# Mutating a helical minibinder against a phage VRR-NUC protein

The target was a VRR-NUC domain-containing protein from the Rogunavirinae bacteriophages, or possibly one domain of it. The site was a patch of hydrophobic strand residues, bordered by helices and loops that carried several charged side chains.

Target sequence: MVKVFHDKTSTDKAKEVVHQINSIAWVRHNHPEIFAFHVKNEGLKSIGTAMKDKQEGVIKGVSDILLIGPNGFAAIELKRAIKSDSKVSKEQKEFLEKVSETGGYAAICYGFEMFKLAIADYLSNSTNC

Starting binder, 63 residues: SNPAVDAVPLAIMRQLAEEGVESEGPRRRMRRALKALRRHSRNPRVLREVERYARRFGIDIDQ

This is the structural model for those sequences.
Amino acid sequence: MVKVFHDKTSTDKAKEVVHQINSIAWVRHNHPEIFAFHVKNEGLKSIGTAMKDKQEGVIKGVSDILLIGPNGFAAIELKRAIKSDSKVSKEQKEFLEKVSETGGYAAICYGFEMFKLAIADYLSNSTNC
Amino acid sequence: SNPAVDAVPLAIMRQLAEEGVESEGPRRRMRRALKALRRHSRNPRVLREVERYARRFGIDIDQ
């Protein structure tokens, strides 16, 4: 199931890129057991290169942050803290649902503070099946 | 099968290699990541690539 982390009381107006920078820096510093990276505007480039031998279509909806750690693969869609300031597309939801269906961790995080909660939740998850 | 989700572990390994494995920190990071991918993947292609990357970069993932 795709998890959603949102603080309805937040007044944080920072742009999504600020949350992305803070989240990657924070997780890399505080959780060396996790490898996390931001999928750049050319994120399909890295993933597309891995699939270039396939005659598949372009991978759509890939989350902004991908990671691998002690509890497996995760995909985290990172948005601005105030929910009305951004929108999660249909393709983004579908990608996250597919990650969850395969046993990966999938979350939508509204802001950097929610990303930190999602990482704590990911690390507490005992997906030992 | 889901080719988008199956490709993501492969893309993670590619990203690890692009960030480099020239020093102790990055090598330790790749070792942890490769061990995690091997432990959690059921996709034979992903498992083969984990072993290939471990050999390519001289990283012991059996610890």

The binder's first helix lay across the site, with its Val8 against target Leu66, Phe73 and Phe95, and its Ile12 against target Phe37, Ile68 and Phe73. Its second helix also reached target Ile68.

Nothing was measured in the laboratory: all structures and effects on binding were computed. Each trial mutated the best design so far, called the template.

## Trial 1: Ala11Leu

Ala11Leu, in the first helix, was predicted to improve binding greatly and became the template. Alanine had touched only target Ile47, whereas leucine reached Leu66 as well, probably filling a hydrophobic gap between a target helix and strand. Nearby, binder Arg14 gained a hydrogen bond to target Ser46.

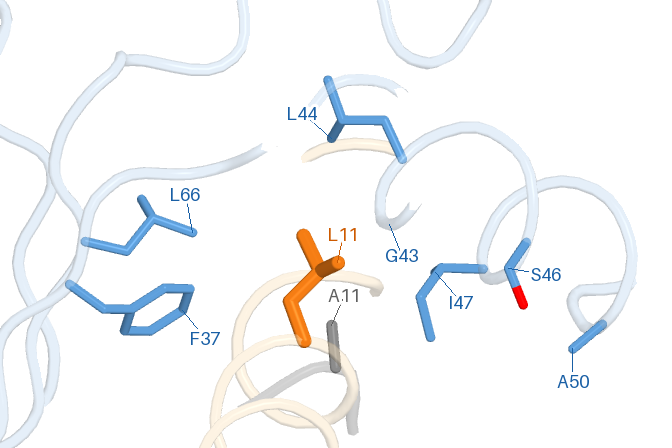
Ala11Leu, with the old side chain in gray, the new one in orange, and target residues including Ile47 and Leu66 in blue. In every panel, a dashed line is a polar contact in that particular model; the discussion ignores those that don't recur across predictions.

## Trial 2: Val8Glu, Leu37Ala, Arg39Asp

Val8Glu, Leu37Ala and Arg39Asp together ranked far worse and were dropped. The variant could not be placed reliably, so only the old contacts offered clues. Binder Val8 had occupied a hydrophobic pocket, where burying a carboxylate would probably be costly. In the second helix, however, Leu37 had touched target Ile68 and Arg39 had hydrogen-bonded to the backbone of target Pro70, so any of the mutations could have contributed.

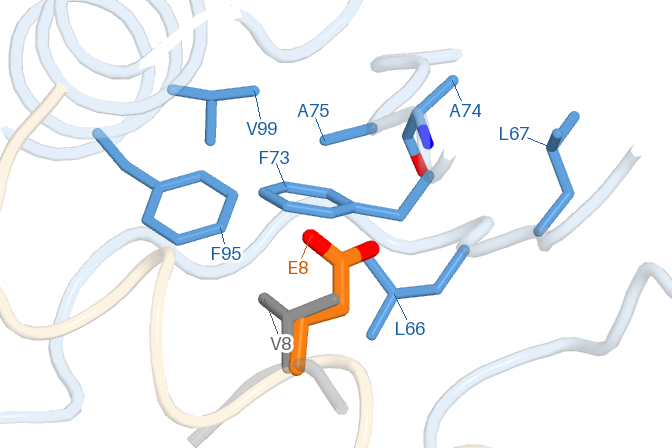
Val8Glu, laid onto the earlier design's pose, among target Leu66, Phe73, Phe95 and Val99.

## Trial 3: Gly25Leu, Arg29Ala, Arg45Tyr

Predicted affinity rose with Gly25Leu, Arg29Ala and Arg45Tyr, and all three entered the template. In the second helix, Arg29 had rested on target Phe35, close to the positive charge of target Arg28; alanine removed that likely repulsion and touched target Ile68. In the third helix, Tyr45 settled against target Ala50 and Met51, where arginine had only grazed the methionine. Position 25 made no lasting contact before or after. Charge relief and added packing were both plausible causes.

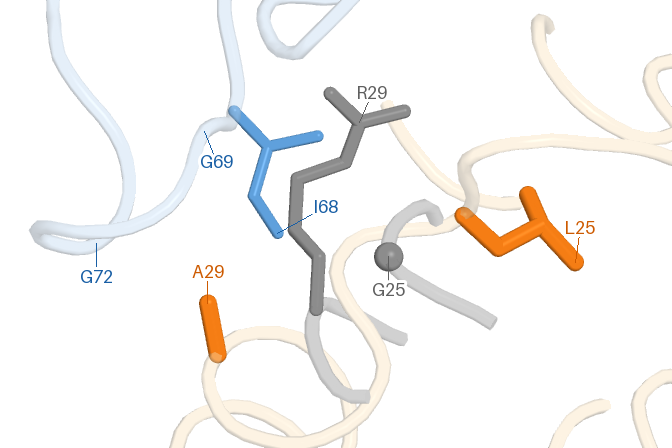
Arg29Ala and Gly25Leu with target Ile68, Gly69 and Gly72, the old binder laid onto the new pose.

## Trial 4: Ala4Leu, Val8Ala

The first-helix pair Ala4Leu and Val8Ala was predicted to impair binding severely, so the template stood. Ala8 still touched target Phe73 and Phe95 but fell short of Leu66. Binder Leu4 kept alanine's contact with target Ile59 and exchanged Phe95 for Val58 and Val62. An underfilled pocket at position 8 seemed likely, though the extra bulk a turn away may also have hurt.

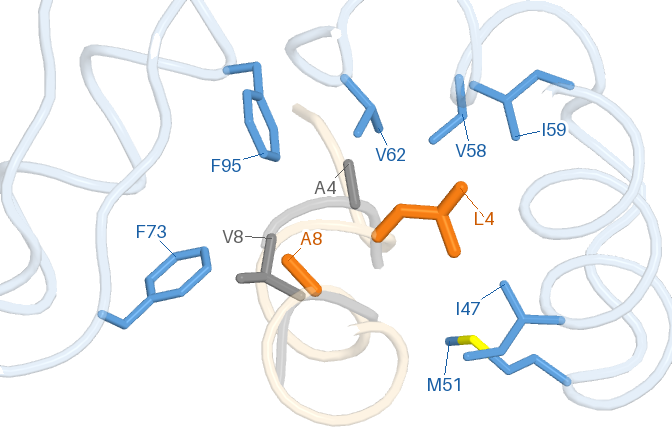
Ala4Leu and Val8Ala with target Val58, Ile59, Val62, Phe73 and Phe95.

## Trial 5: Ile12Val, Arg14Ala, Val21Ile

With Ile12Val, Arg14Ala and Val21Ile, the design ranked worse and was set aside. Binder Val12 retained isoleucine's partners and added target Leu66, while loop residue 21 stayed on target Phe35. The visible loss was at position 14, where arginine had hydrogen-bonded to target Ser46 and the Gly43 backbone, and alanine held nothing. Losing those polar links may have explained the decline.

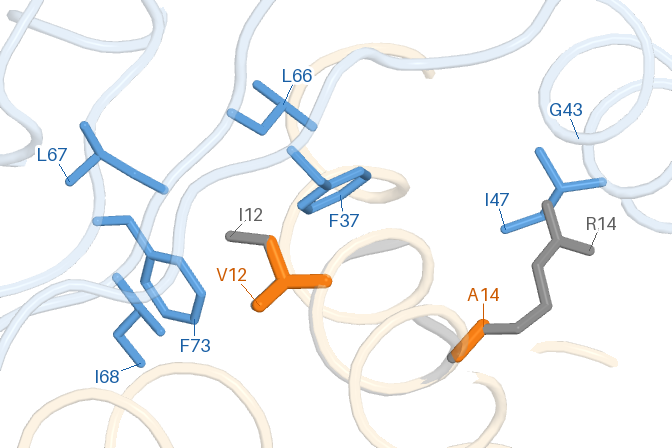
Ile12Val and Arg14Ala with target Phe37, Gly43, Ile47, Leu66 and Ile68.

## Trial 6: Val8Tyr, Pro26Val, Asn43Ile

Predicted affinity fell sharply with Val8Tyr, Pro26Val and Asn43Ile, and none was kept. Tyr8 retained valine's partners and reached target Val99, but its ring may have crowded the pocket. Binder Val26 only brushed the surface where proline had sat against target Ile68 and Gly69. In the binder's loop, Ile43 lost asparagine's hydrogen bond to the backbone of target Met51.

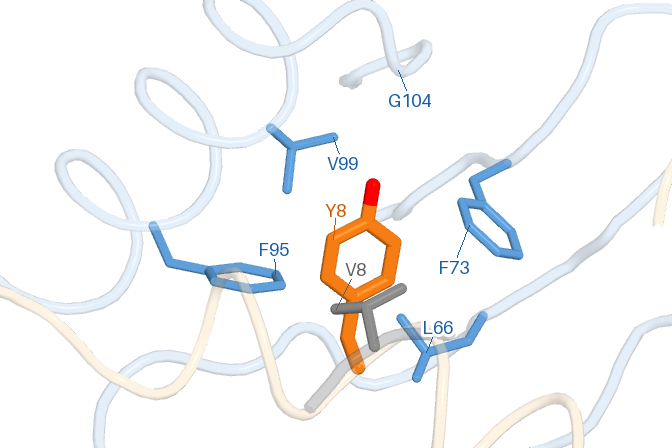
Val8Tyr among target Leu66, Phe73, Phe95 and Val99.

## Trial 7: Pro9Phe, Pro26Asn, Arg32Tyr

Pro9Phe, Pro26Asn and Arg32Tyr left the ranking essentially unchanged, and the template was retained. Binder Phe9 lay against target Phe73, which proline had hardly reached. Tyr32, replacing a second-helix arginine with no steady partner, met target Ile68, Gly72 and Phe73 and hydrogen-bonded to the Phe73 backbone. Losses may have cancelled these gains: binder Asn26 gave up proline's packing, and binder Val8 slipped off target Phe73.

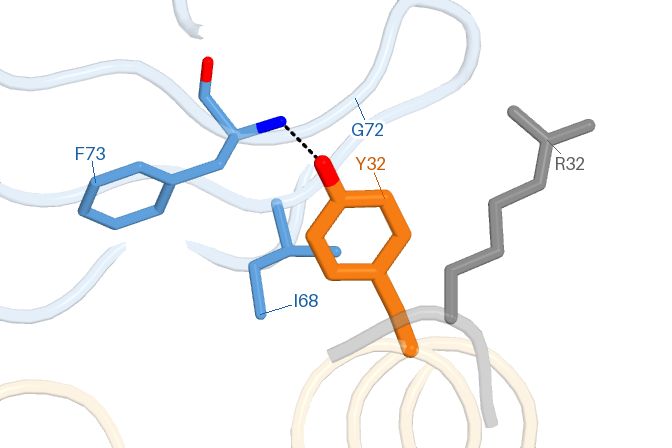
Arg32Tyr with target Ile68, Gly72 and Phe73, the old binder laid onto the new pose.

## Trial 8: Pro9Phe, Glu24Pro, Arg32Tyr

Combined with Glu24Pro instead, Pro9Phe and Arg32Tyr ranked worse than the template and were not adopted. Both aromatic residues repeated their contacts around target Phe73. Pro24 lost glutamate's faint touch on target Pro32 and Glu33, and binder Leu11 parted from target Leu66. The new aromatic packing may have been worth less than the contacts surrendered elsewhere.

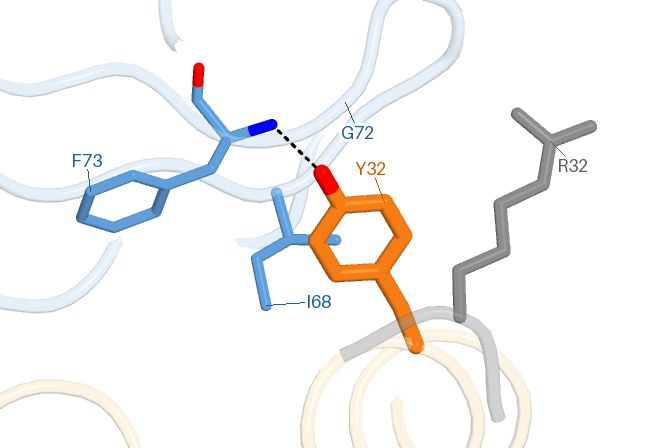
Arg32Tyr in this variant beside target Ile68, Gly72 and Phe73, with the old binder superposed on the new pose.

## Trial 9: Asn2Asp, Pro9Leu

Asn2Asp with Pro9Leu was predicted to improve binding, giving a new template. Binder Leu9 made firmer contact with target Phe73 than proline had, and restoring a backbone amide hydrogen may also have steadied the first helix. Near the binder's N-terminus, Asp2 rested on target Thr102, whereas asparagine had skimmed Lys98. The whole binder shifted, bringing its Val5 onto target Phe73 and its Leu10 onto target Met51.

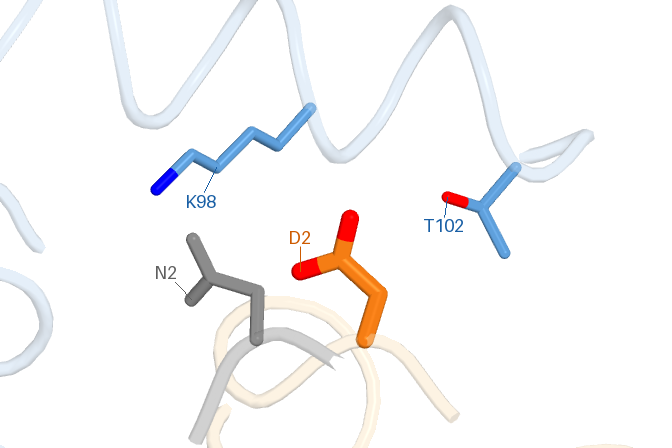
Asn2Asp with target Lys98 and Thr102.

## Trial 10: Leu11Phe, Arg32Ala, Asn43Asp

Leu11Phe, Arg32Ala and Asn43Asp lowered predicted affinity and were discarded. Leu11 had by now been nested among target Val39, Gly43, Leu44, Ile47 and Leu66; phenylalanine gained Lys40 but lost Ile47, suggesting a poorer fit for a flat ring. Binder Ala32 kept target Ile68 but lost Gly69, both touched by arginine in this template. At position 43, the hydrogen bond moved from the backbone of target Met51 to that of Lys52.

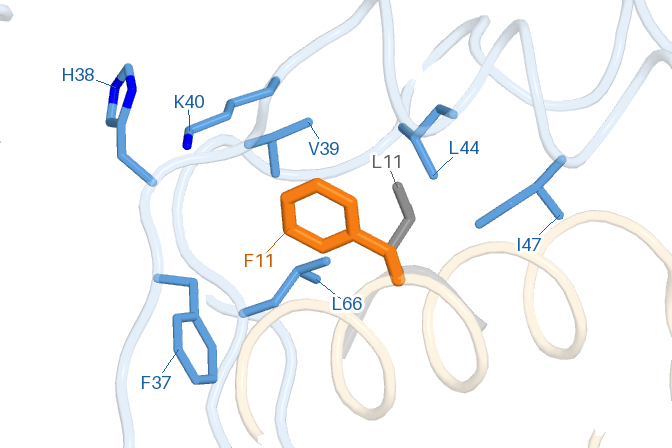
Leu11Phe among target Val39, Lys40, Leu44, Ile47 and Leu66.

## Trial 11: Pro3Glu

On its own, Pro3Glu ranked worse, so proline stayed. It had leaned on target Gln55, whereas glutamate touched target Met51 and Val58 and formed a salt bridge with Lys52. The binder also moved, taking its Val8 off target Phe73 and its Leu10 off target Met51. A salt bridge at the rim apparently did not repay the disturbed hydrophobic packing.

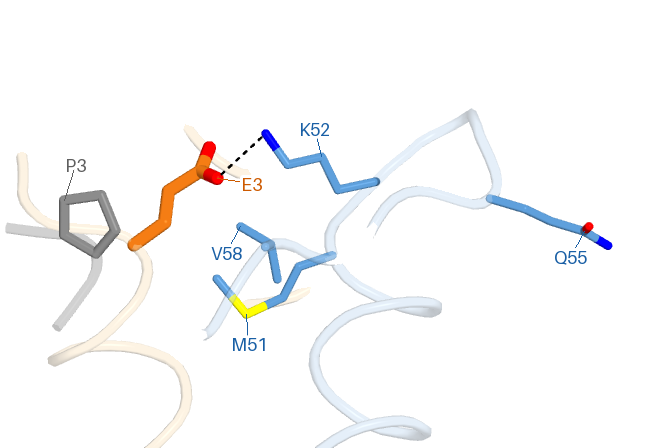
Pro3Glu with target Met51, Lys52, Gln55 and Val58.

## Trial 12: Leu16Glu, Asn43Trp, Glu49Asp

A large fall in predicted affinity followed Leu16Glu, Asn43Trp and Glu49Asp, leaving the template in place. The binder docked differently: its Trp43 lay along target Pro32 through Phe35, whereas asparagine had bonded to the Met51 backbone. Binder Glu16 abandoned leucine's place on target Phe35, and binder Asp49 only grazed target Ile68. Putting a charge at a hydrophobic contact while adding a large aromatic elsewhere may have encouraged the rearrangement.

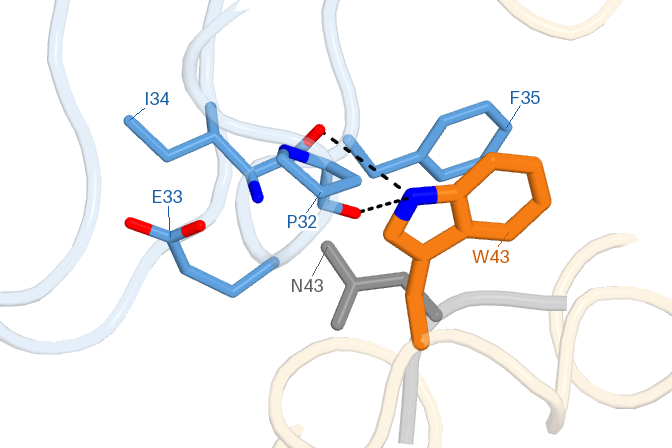
Asn43Trp with target Pro32, Glu33, Ile34 and Phe35, the old binder laid onto the new pose.

## Trial 13: Asp2Asn, Glu18Lys, Leu25Tyr

Predicted affinity held about level with Asp2Asn, Glu18Lys and Leu25Tyr, which were not carried forward. Lys18 lost glutamate's salt bridge to target Lys40. Perhaps in compensation, binder Asn2 hydrogen-bonded to target Thr102 and the Lys98 backbone, and binder Tyr25 extended leucine's contact with target Pro32 to Glu33. The tolerated return of asparagine hinted that Leu9 had mattered more in trial 9.

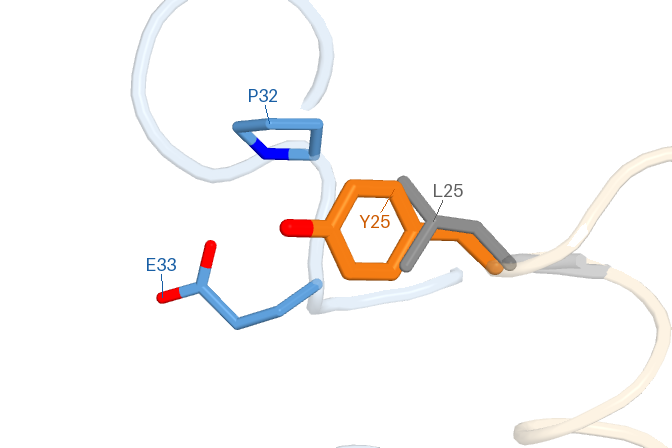
Leu25Tyr beside target Pro32 and Glu33.

## Trial 14: Ala4Glu, Leu11Ala

Ala4Glu and Leu11Ala were predicted to impair binding greatly and were rejected. Ala11 scarcely reached target Val39, Leu44 and Ile47, and lost Gly43 and Leu66 altogether. Binder Glu4 formed a salt bridge with target Lys98 but left Phe95. Since the reverse mutation at position 11 had helped so much alone, the emptied pocket was the likeliest cause.

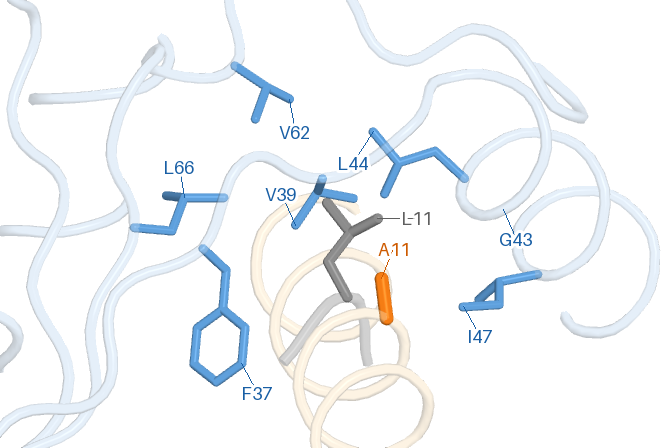
Leu11Ala among target Val39, Gly43, Leu44, Ile47 and Leu66.

## Trial 15: Asp6Gly, Leu25Val, Arg32Met

The variant carrying Asp6Gly, Leu25Val and Arg32Met ranked far worse and went no further. Gly6 lost aspartate's contact with target Met51 and, being flexible, may have loosened the first helix. The binder slid, moving its residue 25 from target Pro32 to Ile68, and its residue 32 from target Ile68 and Gly69 to the terminal Cys129.

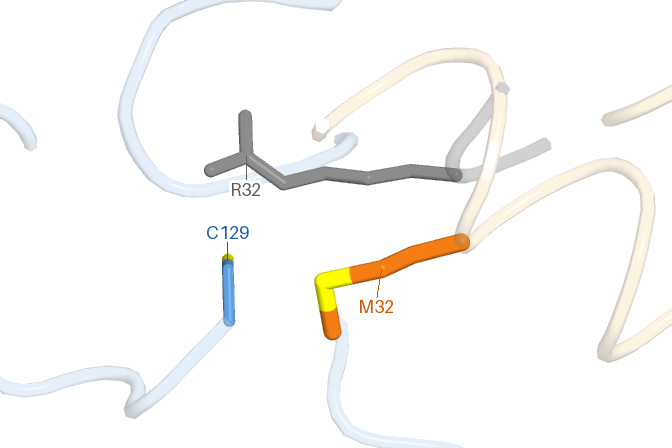
Arg32Met with target Cys129, the old binder laid onto the new pose.

## Trial 16: Pro3Lys, Leu25Tyr, Arg32Tyr

Predicted affinity fell steeply with Pro3Lys, Leu25Tyr and Arg32Tyr, and the template was unchanged. Lys3 exchanged target Gln55 for a salt bridge with Asp53, while binder Val5 lost target Phe73 and Thr102. Each tyrosine made the contacts it had made in an earlier, roughly neutral variant. Suspicion therefore fell on the loss of Pro3, although the tyrosines might have been incompatible together.

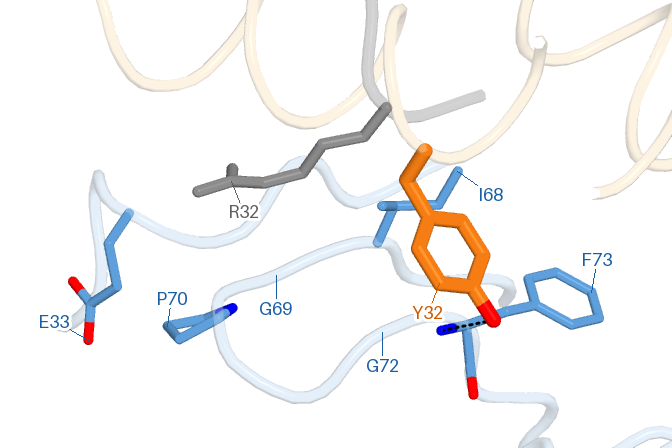
Arg32Tyr with target Ile68, Gly69, Gly72 and Phe73.

## The best design and what the predictions favor

The best design came from trial 9 and ranked far better than the start. It carried Asn2Asp, Pro9Leu, Ala11Leu, Gly25Leu, Arg29Ala and Arg45Tyr.

Final sequence: SDPAVDAVLLLIMRQLAEEGVESELPRRAMRRALKALRRHSRNPYVLREVERYARRFGIDIDQ

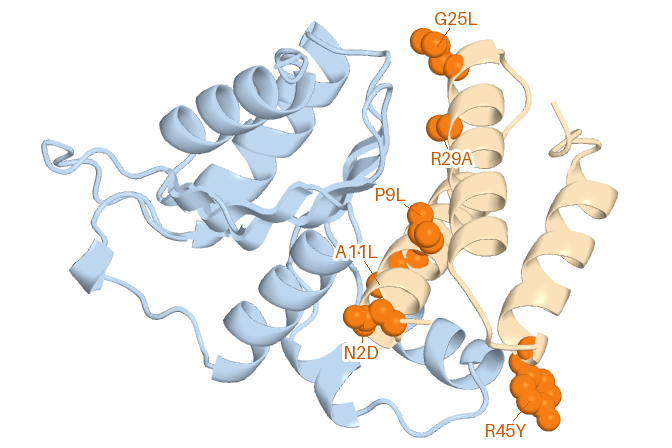
The final complex, with the target in pale blue, the binder in pale orange and side chains that differ from the start as orange spheres.

The predictions favor a first helix that lays medium-sized aliphatic side chains over the target's hydrophobic strands. The firmest evidence was for binder Leu11, spanning target Ile47 and Leu66. Binder Val8 sat among target Leu66, Phe73 and Phe95, and smaller, larger and charged replacements all ranked far worse, though always alongside other mutations. Binder Leu9, Ile12 and Leu16 extended this surface over target Phe73, Ile68, Phe37 and Phe35.

At the rim, the predictions favor proline at binder position 3. With less certainty, they support acidic residues at 18 and 19 facing target Lys40 and Arg28, a small neutral residue at 29, and asparagine at 43 and tyrosine at 45 near target Met51 and Lys52. They argue against charges in the hydrophobic patch, glycine within the first helix, and peripheral salt bridges or aromatic contacts gained at the expense of the central packing.